# Minibinder designs against 2-amino-4-hydroxy-6-hydroxymethyldihydropteridine pyrophosphokinase

Target, from Gammaproteobacteria: MVRSHWLPAYIGVGSNLDSPQVQVESGMAAIAELPKTRMILRSSLYISKPLGPADQPDFINAVVATLTQLDPLKLLEYLQNIECRHGRERSEKWGPRTLDLDLLAVAGKVFNESHLTLPHPGIAERNFVLLPWQDVAPYFVVPKLGAVKDLAEKVSVKPEIRMIV

Starting binder: HESPEERQARQVREARIYLKGAGFSDEDIDEILDAFVNGDPAIIALLLGVPDSGQFRAHMARVARENR

Predicted starting complex, target first:
């Protein structure tokens, strides 16, 4: 089997603070500028109700599909740097972050290390991950979990979620 | 009715145009598309999504304007 030097990587992008749609767009733009990485597709934006306290703002989420030559740990480091650049401050009491970047999968890789779990834990339960992921790669088989389209079909309808046109 | 071979050839042509616009070198494109043709499931899953995306349609429209 011929192996590509470039591997598909899928990244969840989310925000519920400080103009969340602007934050998500800025996060995607920053991903597009990573070294050894090219953005291939981005999903529509999705808006969802919070599951926690009713006074939280709605979440905006998207998924981007990339091709990368970076190792998964190095890619994660770059994503964490982007998050830091979008956060004002981190407090010891853990305020919400303005931008969340989740490394969802890198090809069929399985990682179980203290600093990186691939595929990202909890994917099968999160409609705000699976619906936008279906936009960009419905046929991708998430290791141990199955195809994105099948996961998206059966995932909970809660929280309420819709595509932003 | 498009044969499987005709469909794959079309998919390769369309993906090549898209990858060129995304800034890949011809050498990288050849390697990516070789993986697609040889059945790399992760590459296939990515590239099968490209023709139906709004981003692909916008790209092809831009290419058509530039080629007039």
């Amino acid at each position: 089997m011929v192996r590509s030097h470039w591997l598909p990587a899928y990244i969840g992008v989310g925000s519920n603070l400080d103009s969340p749609q602007v934050q998500v767009e800025s996060g995607m733009a920053a991903i597009a500028e990573l070294p050894k990485t090219r953005m291939i597709l981005r999903s529509s934006l999705y808006i969802s109700k919070p599951l926690g306290p009713a006074d939280q703002p709605d979440f905006i989420n998207a998924v981007v599909a990339t091709l990368t030559q970076l190792d998964p740990l190095k890619l994660l480091e770059y994503l964490q740097n982007i998050e830091c650049r979008h956060g004002r401050e981190r407090s010891e009491k853990w305020g919400p972050r303005t931008l969340d970047l989740d490394l969802l999968a890198v090809a069929g890789k399985v990682f179980n290390e203290s600093h990186l779990t691939l595929p990202h834990p909890g994917i099968a339960e999160r409609n705000f991950v699976l619906l936008p992921w279906q936009d960009v790669a419905p046929y991708f088989v998430v290791p141990k979990l199955g195809a994105v389209k099948d996961l998206a079909e059966k995932v909970s309808v809660k929280p309420e979620i819709r595509m932003i046109v | 009715h498009e044969s499987p071979e005709e469909r794959q050839a079309r998919q390769v042509r369309e993906a090549r145009i898209y990858l060129k616009g995304a800034g890949f070198s011809d050498e990288d494109i050849d390697e990516i598309l070789d993986a697609f043709v040889n059945g790399d499931p992760a590459i296939i899953a990515l590239l099968l999504g490209v023709p139906d995306s709004g981003q692909f349609r916008a790209h092809m429209a831009r290419v058509a304007r530039e080629n007039r």

All structures and outcomes here were predicted computationally, and none was tested by experiment.

## 1. A45V and Q55E

With A45V and Q55E, the binder was less likely to bind, by the model, so the starting sequence remained the working design. In helix 3, Ala45 had rested on target Phe140, and the larger valine reached Tyr139 too. Position 55 made no lasting contact either way, while binder Glu31 gained hydrogen bonds to target Ser4 and His5. These gains did not explain the decline.

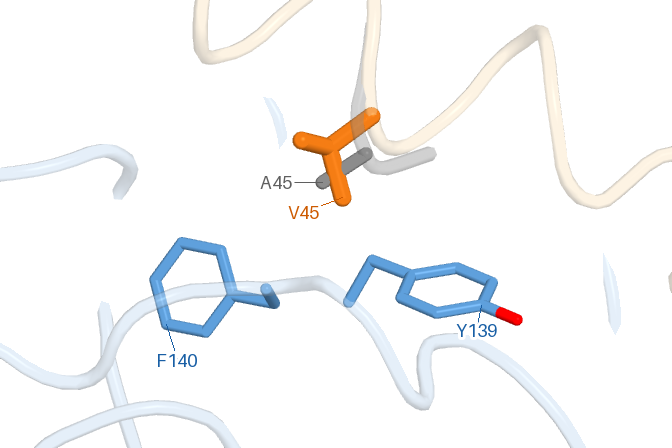
A45V beside target Tyr139 and Phe140, with the old side chain gray, the new one orange and target residues blue. Throughout, dashed lines are the polar contacts of just the one model drawn; the text goes by what most predictions agree on, which may be fewer bonds.

## 2. A42D, V50M and D52E

Three helix 3 replacements, A42D, V50M and D52E, proved superior by the score and entered the working design. Asp42 kept alanine's contacts with target Pro8 and Ala107 and added a hydrogen bond to the Gly108 backbone. Met50 lay against target Ile40, whereas valine had met Leu41. Glu52, one methylene longer than the unengaged aspartate, hydrogen-bonded to target Tyr139. Binder Ala45 also reached Tyr139, and the Gly23 backbone bonded to target Arg38. The added hydrogen bonds plausibly helped, though no single replacement could be credited.

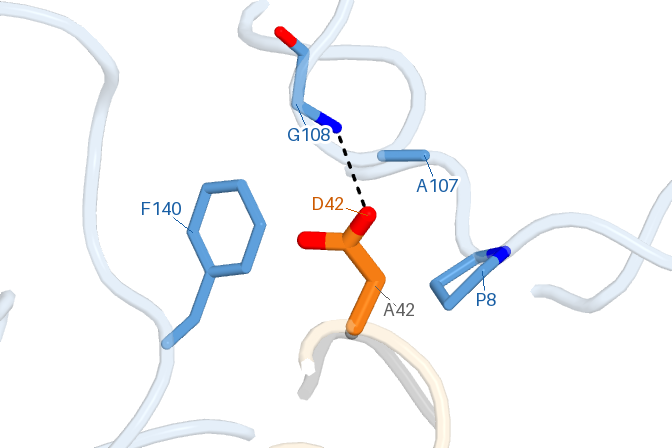
A42D with target Pro8, Ala107, Gly108 and Phe140.

## 3. D42E and L46N

D42E with L46N was far inferior by the score, and the model could not place the binder reliably. Leu46 had occupied a hydrophobic patch formed by target Pro8, Ile40 and Leu67, a poor setting for a polar amide. Lengthening Asp42 may also have spoiled its bond to target Gly108.

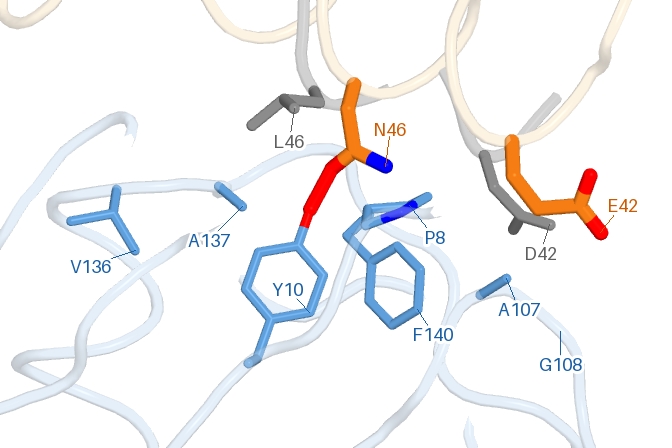
L46N and D42E near target Pro8, Tyr10, Ala107, Gly108 and Phe140.

## 4. D28L and I43G

The model judged the design carrying D28L and I43G much less likely to bind and found no dependable arrangement for it. Asp28, in helix 2, had hydrogen-bonded to target Trp6, which a leucine side chain cannot do. Glycine removed the side chain that had met target Pro8 and may have loosened helix 3.

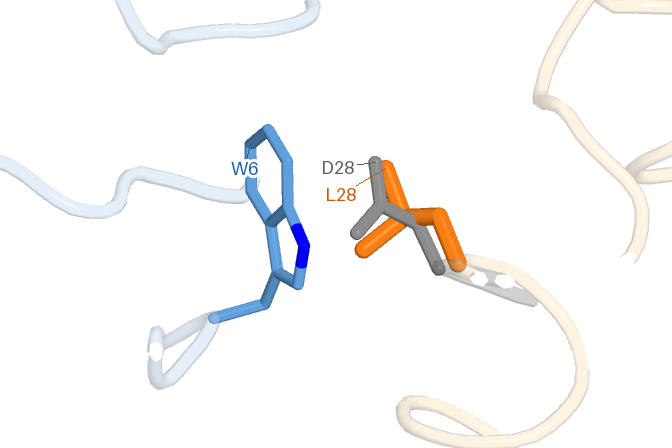
D28L beside target Trp6, with the variant superimposed on the earlier design's pose.

## 5. F24Y and L48Y

Introducing F24Y and L48Y gave a far inferior design by the score. Loop residue 24 still nestled among target Trp6, Arg38, Ile40 and Leu67, now with a hydrogen bond to the Arg38 backbone. Tyr48 met target Tyr139 more fully than leucine had. However, binder Asp28 lost its bond to Trp6, Ile43 left Pro8, and Ala45 left Tyr139. Accommodating the larger side chains may have cost more than it returned.

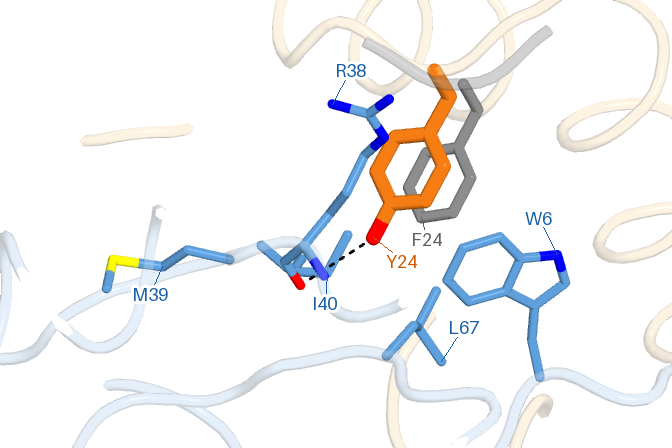
F24Y among target Trp6, Arg38, Met39, Ile40 and Leu67.

## 6. A22T and G23H

After A22T and G23H, the binder was considerably less likely to bind, by the model. At the end of helix 1, Ala22 had grazed target Arg38, Met39 and Ile40; threonine grazed only the first two. His23 lost the backbone hydrogen bond that glycine had made to Arg38, and binder Ala45 again left target Tyr139. This turn may need glycine's unusual backbone freedom.

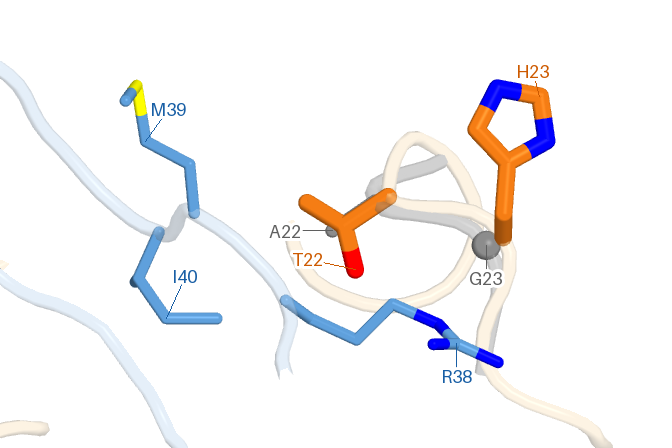
A22T and G23H facing target Arg38, Met39 and Ile40.

## 7. E31K and M50A

By the score, E31K with M50A was markedly inferior. In helix 2, Glu31 had brushed target Ser4, His5 and Trp6, while lysine brushed only Ser4. Ala50 gave up methionine's contact with target Ile40 and merely skimmed Val136. The binder moved on the surface, and its Ala45 lost target Tyr139. Lost hydrophobic bulk was one plausible cause, the charge reversal another.

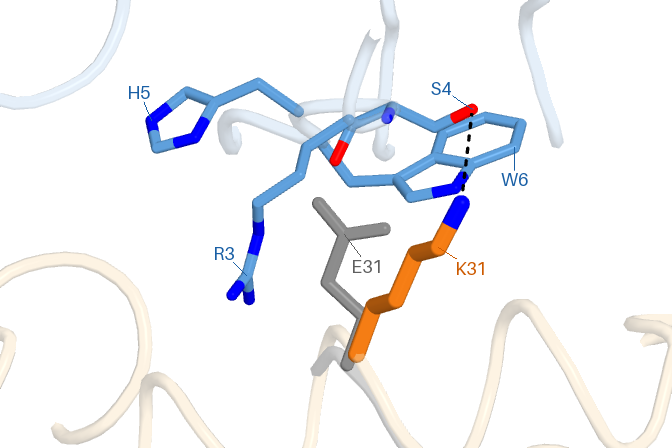
E31K near target Arg3, Ser4, His5 and Trp6.

## 8. D42N, A45L and L46F

Combining D42N, A45L and L46F left the binder less likely to bind, by the model. Asn42 traded target Pro8, Ala107 and the Gly108 bond for a contact with Leu7. Leu45 kept target Phe140 but met Ala107 instead of Tyr139, while Phe46 retained leucine's partners. The binder settled differently, gaining some contacts but losing the hydrogen bonds from its Tyr18, Gly23 and Asp28 to target Ile40, Arg38 and Trp6. Extra bulk in helix 3 may have displaced it.

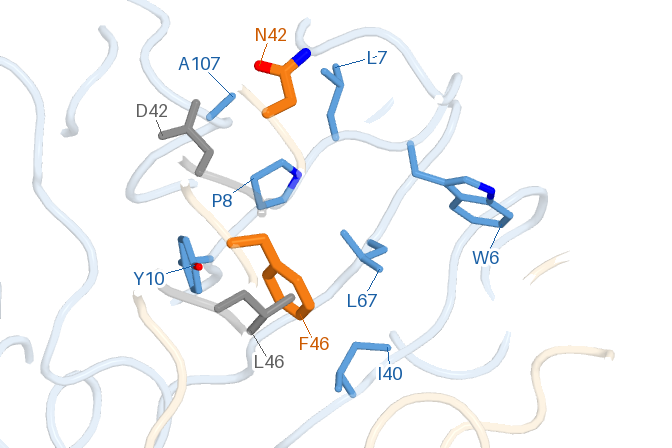
L46F and D42N near target Trp6, Leu7, Pro8, Ile40, Leu67 and Ala107.

## 9. I32T and L46Y

The pair I32T and L46Y was greatly inferior by the score, with no trustworthy placement. Ile32, in helix 2, had leaned on target Trp6 and Leu67, and Leu46 had shared Leu67. Both replacements brought a hydroxyl to this greasy surface, where it would probably be costly to bury.

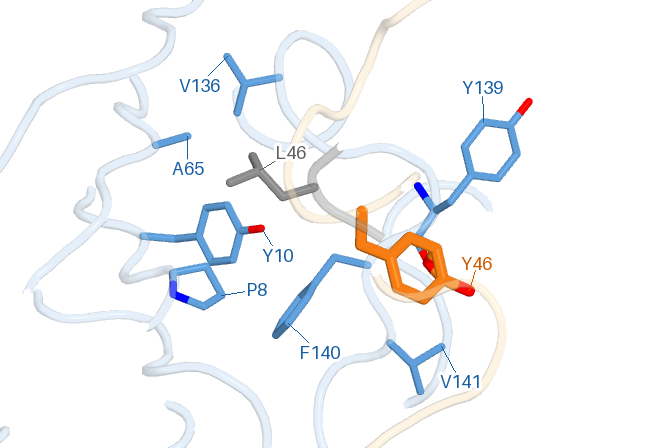
L46Y with target Pro8, Tyr10, Ala65, Val136, Tyr139 and Phe140.

## 10. E31N, L48Y and Q55R

E31N, L48Y and Q55R together made the binder far less likely to bind, by the model. Asn31 turned glutamate's glancing contacts into hydrogen bonds with target Ser4 and His5, and Tyr48, like leucine, only grazed Tyr139. In helix 4, however, Gln55 had touched target Leu41 and bonded to the Arg42 backbone; arginine did neither, perhaps repelled by Arg42's like charge. Binder Gly23 also lost target Arg38, and Ala45 lost Tyr139. Gains near the target's N-terminus apparently did not compensate.

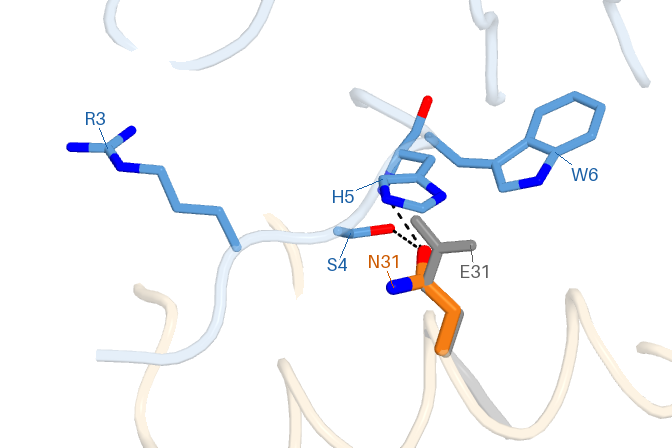
E31N beside target Arg3, Ser4, His5 and Trp6.

## 11. A22F and D28W

The score rated A22F with D28W far inferior, and the binder's position became uncertain. Ala22 had sat close to target Arg38, Met39 and Ile40, possibly leaving too little room for a ring. Tryptophan at 28 removed the carboxylate that had bonded to target Trp6.

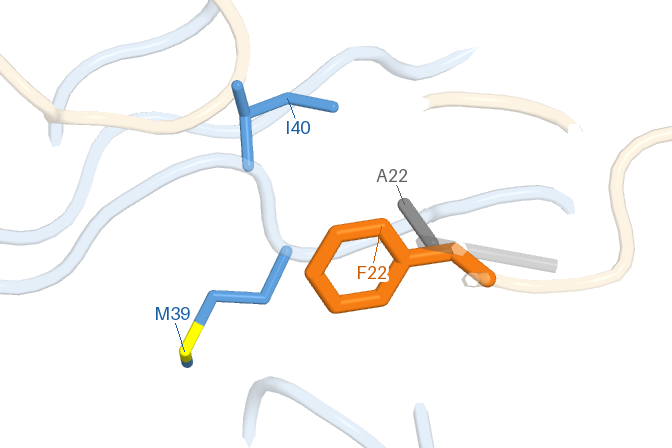
A22F by target Met39 and Ile40, with the variant overlaid on the earlier design's pose.

## 12. E31D and I32G

With E31D and I32G, the binder was much less likely to bind, by the model, which gave no convincing complex. Glu31 had made only light contacts, so the likelier cause was losing Ile32's hydrophobic contact with target Trp6 and Leu67. Glycine also tends to destabilize helices.

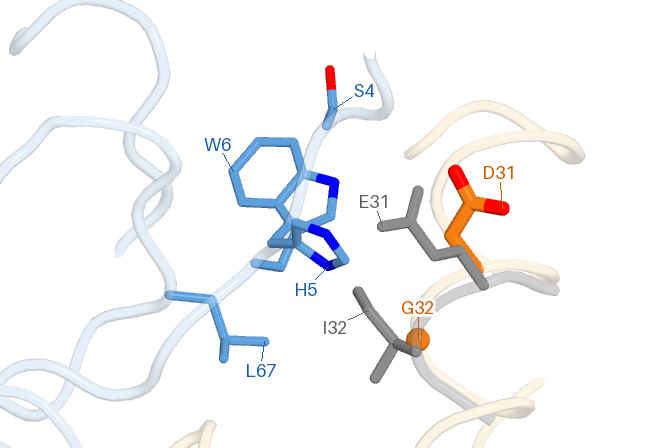
E31D and I32G near target Ser4, His5, Trp6 and Leu67, with the variant set on the earlier design's pose.

## 13. F24V, D28H and A45V

The design bearing F24V, D28H and A45V was heavily inferior by the score and could not be docked with confidence. Valine was probably too short to span target Trp6, Arg38, Ile40 and Leu67 as Phe24 had, and His28 replaced another Trp6 partner. A45V, facing target Tyr139 and Phe140, had still allowed a defined complex in design 1, which cast more suspicion on the other two.

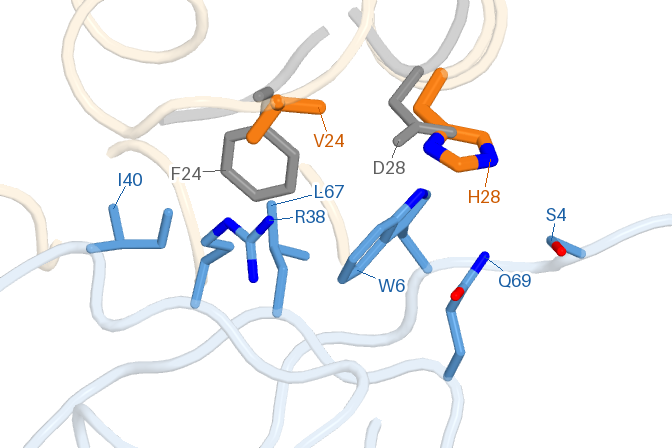
F24V and D28H around target Trp6, Arg38, Ile40 and Leu67, with the variant superimposed on the earlier design's pose.

## 14. H1M and D40E

H1M and D40E made the binder more likely to bind, by the model, and both joined the working design. Neither loop position held a persistent target contact before or after. Binder Glu31 settled against target His5, while Ile43 left Pro8. The contacts did not clearly explain the gain, which may have been indirect.

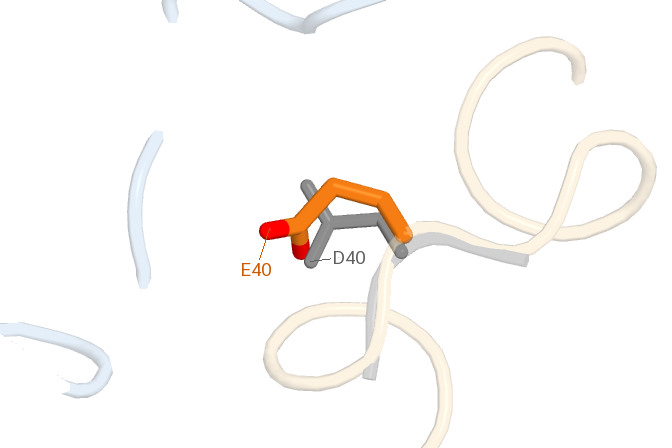
D40E, with no target residue close enough to be drawn.

## 15. Y18I and N38V

Y18I with N38V came out far inferior by the score. In helix 1, Tyr18 had lain against target Ile40 and hydrogen-bonded to its backbone; isoleucine, shorter and lacking a hydroxyl, only skimmed it. Val38, in helix 2, lost asparagine's contact with target Val2. Binder Gly23, Leu46 and Ser53 also parted from target Arg38, Ile40 and Leu41 respectively, suggesting a looser hold along that whole strand.

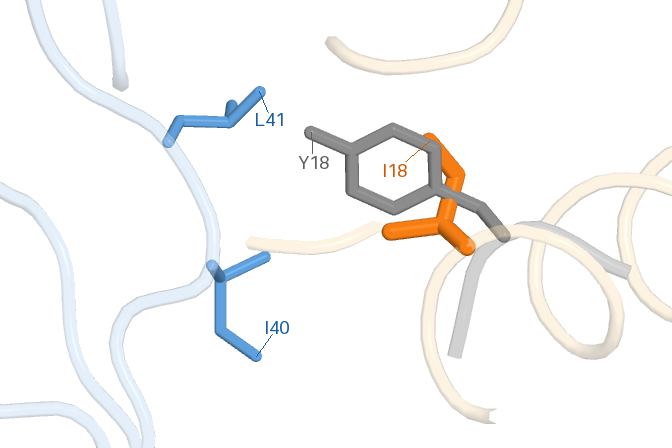
Y18I beside target Ile40 and Leu41.

## 16. E31A, A45K and L46F

The model found the binder with E31A, A45K and L46F substantially less likely to bind. Glu31 had by now been hydrogen-bonding to target Ser4 and His5, and alanine lost both. Lys45 left target Tyr139 and Phe140 for Gly108, while Phe46 added Pro8 to Ile40 and Leu67. As in design 8, the binder was displaced, breaking the bonds made by its Tyr18 and Asp28. Both designs enlarged positions 45 and 46 together, so crowding was plausible but could not be pinned on either.

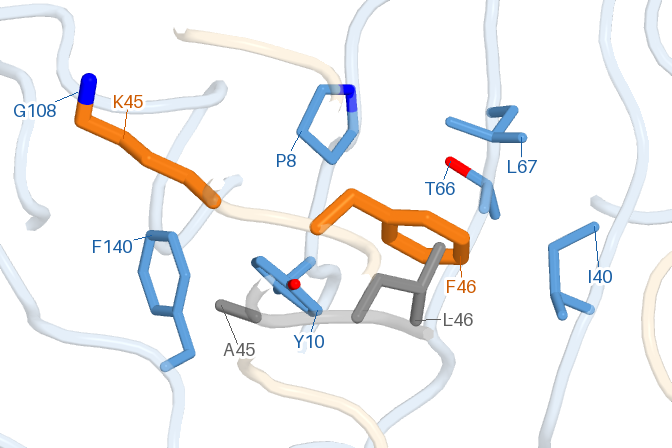
L46F and A45K near target Pro8, Ile40, Leu67, Gly108 and Phe140.

## What the predictions favored

Design 14 was the best overall, carrying A42D, V50M, D52E, H1M and D40E. It was superior to the start by the score, and its interface was predicted with confidence.

Final binder: MESPEERQARQVREARIYLKGAGFSDEDIDEILDAFVNGEPDIIALLLGMPESGQFRAHMARVARENR

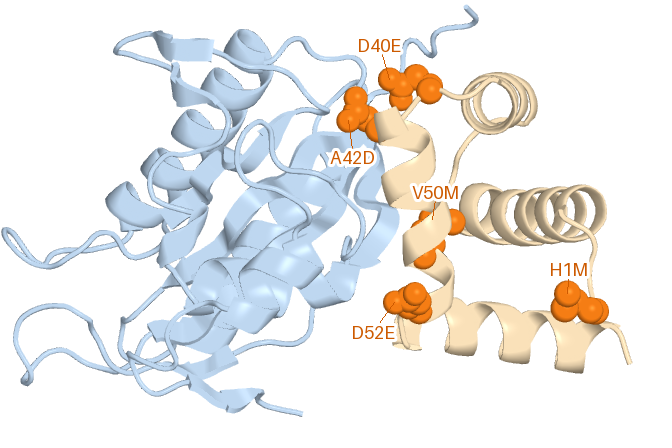
The final complex, with the target pale blue, the binder pale orange and side chains differing from the start as orange spheres.

Because replacements always came in groups, preferences at single positions remained inferences. The predictions favored covering the target's Trp6, Ile40 and Leu67 with closely fitted hydrophobic side chains: phenylalanine at binder position 24, isoleucine at 32, leucine at 46 and methionine at 50. A small alanine at 45 suited target Tyr139 and Phe140.

Around that core, they favored hydrogen bonds from binder Tyr18, Asp42 and Gln55 to the target backbone at Ile40, Gly108 and Arg42. Binder Asp28 paired with target Trp6, Glu31 with Ser4 and His5, Glu52 with Tyr139, and the Gly23 backbone with Arg38.

The model disfavored designs that shrank the hydrophobic anchors or made them polar, added bulk at 22, 23, 45 or 46, put tyrosine at 48, or replaced Asp28. New contacts did not rescue any design that broke established hydrogen bonds.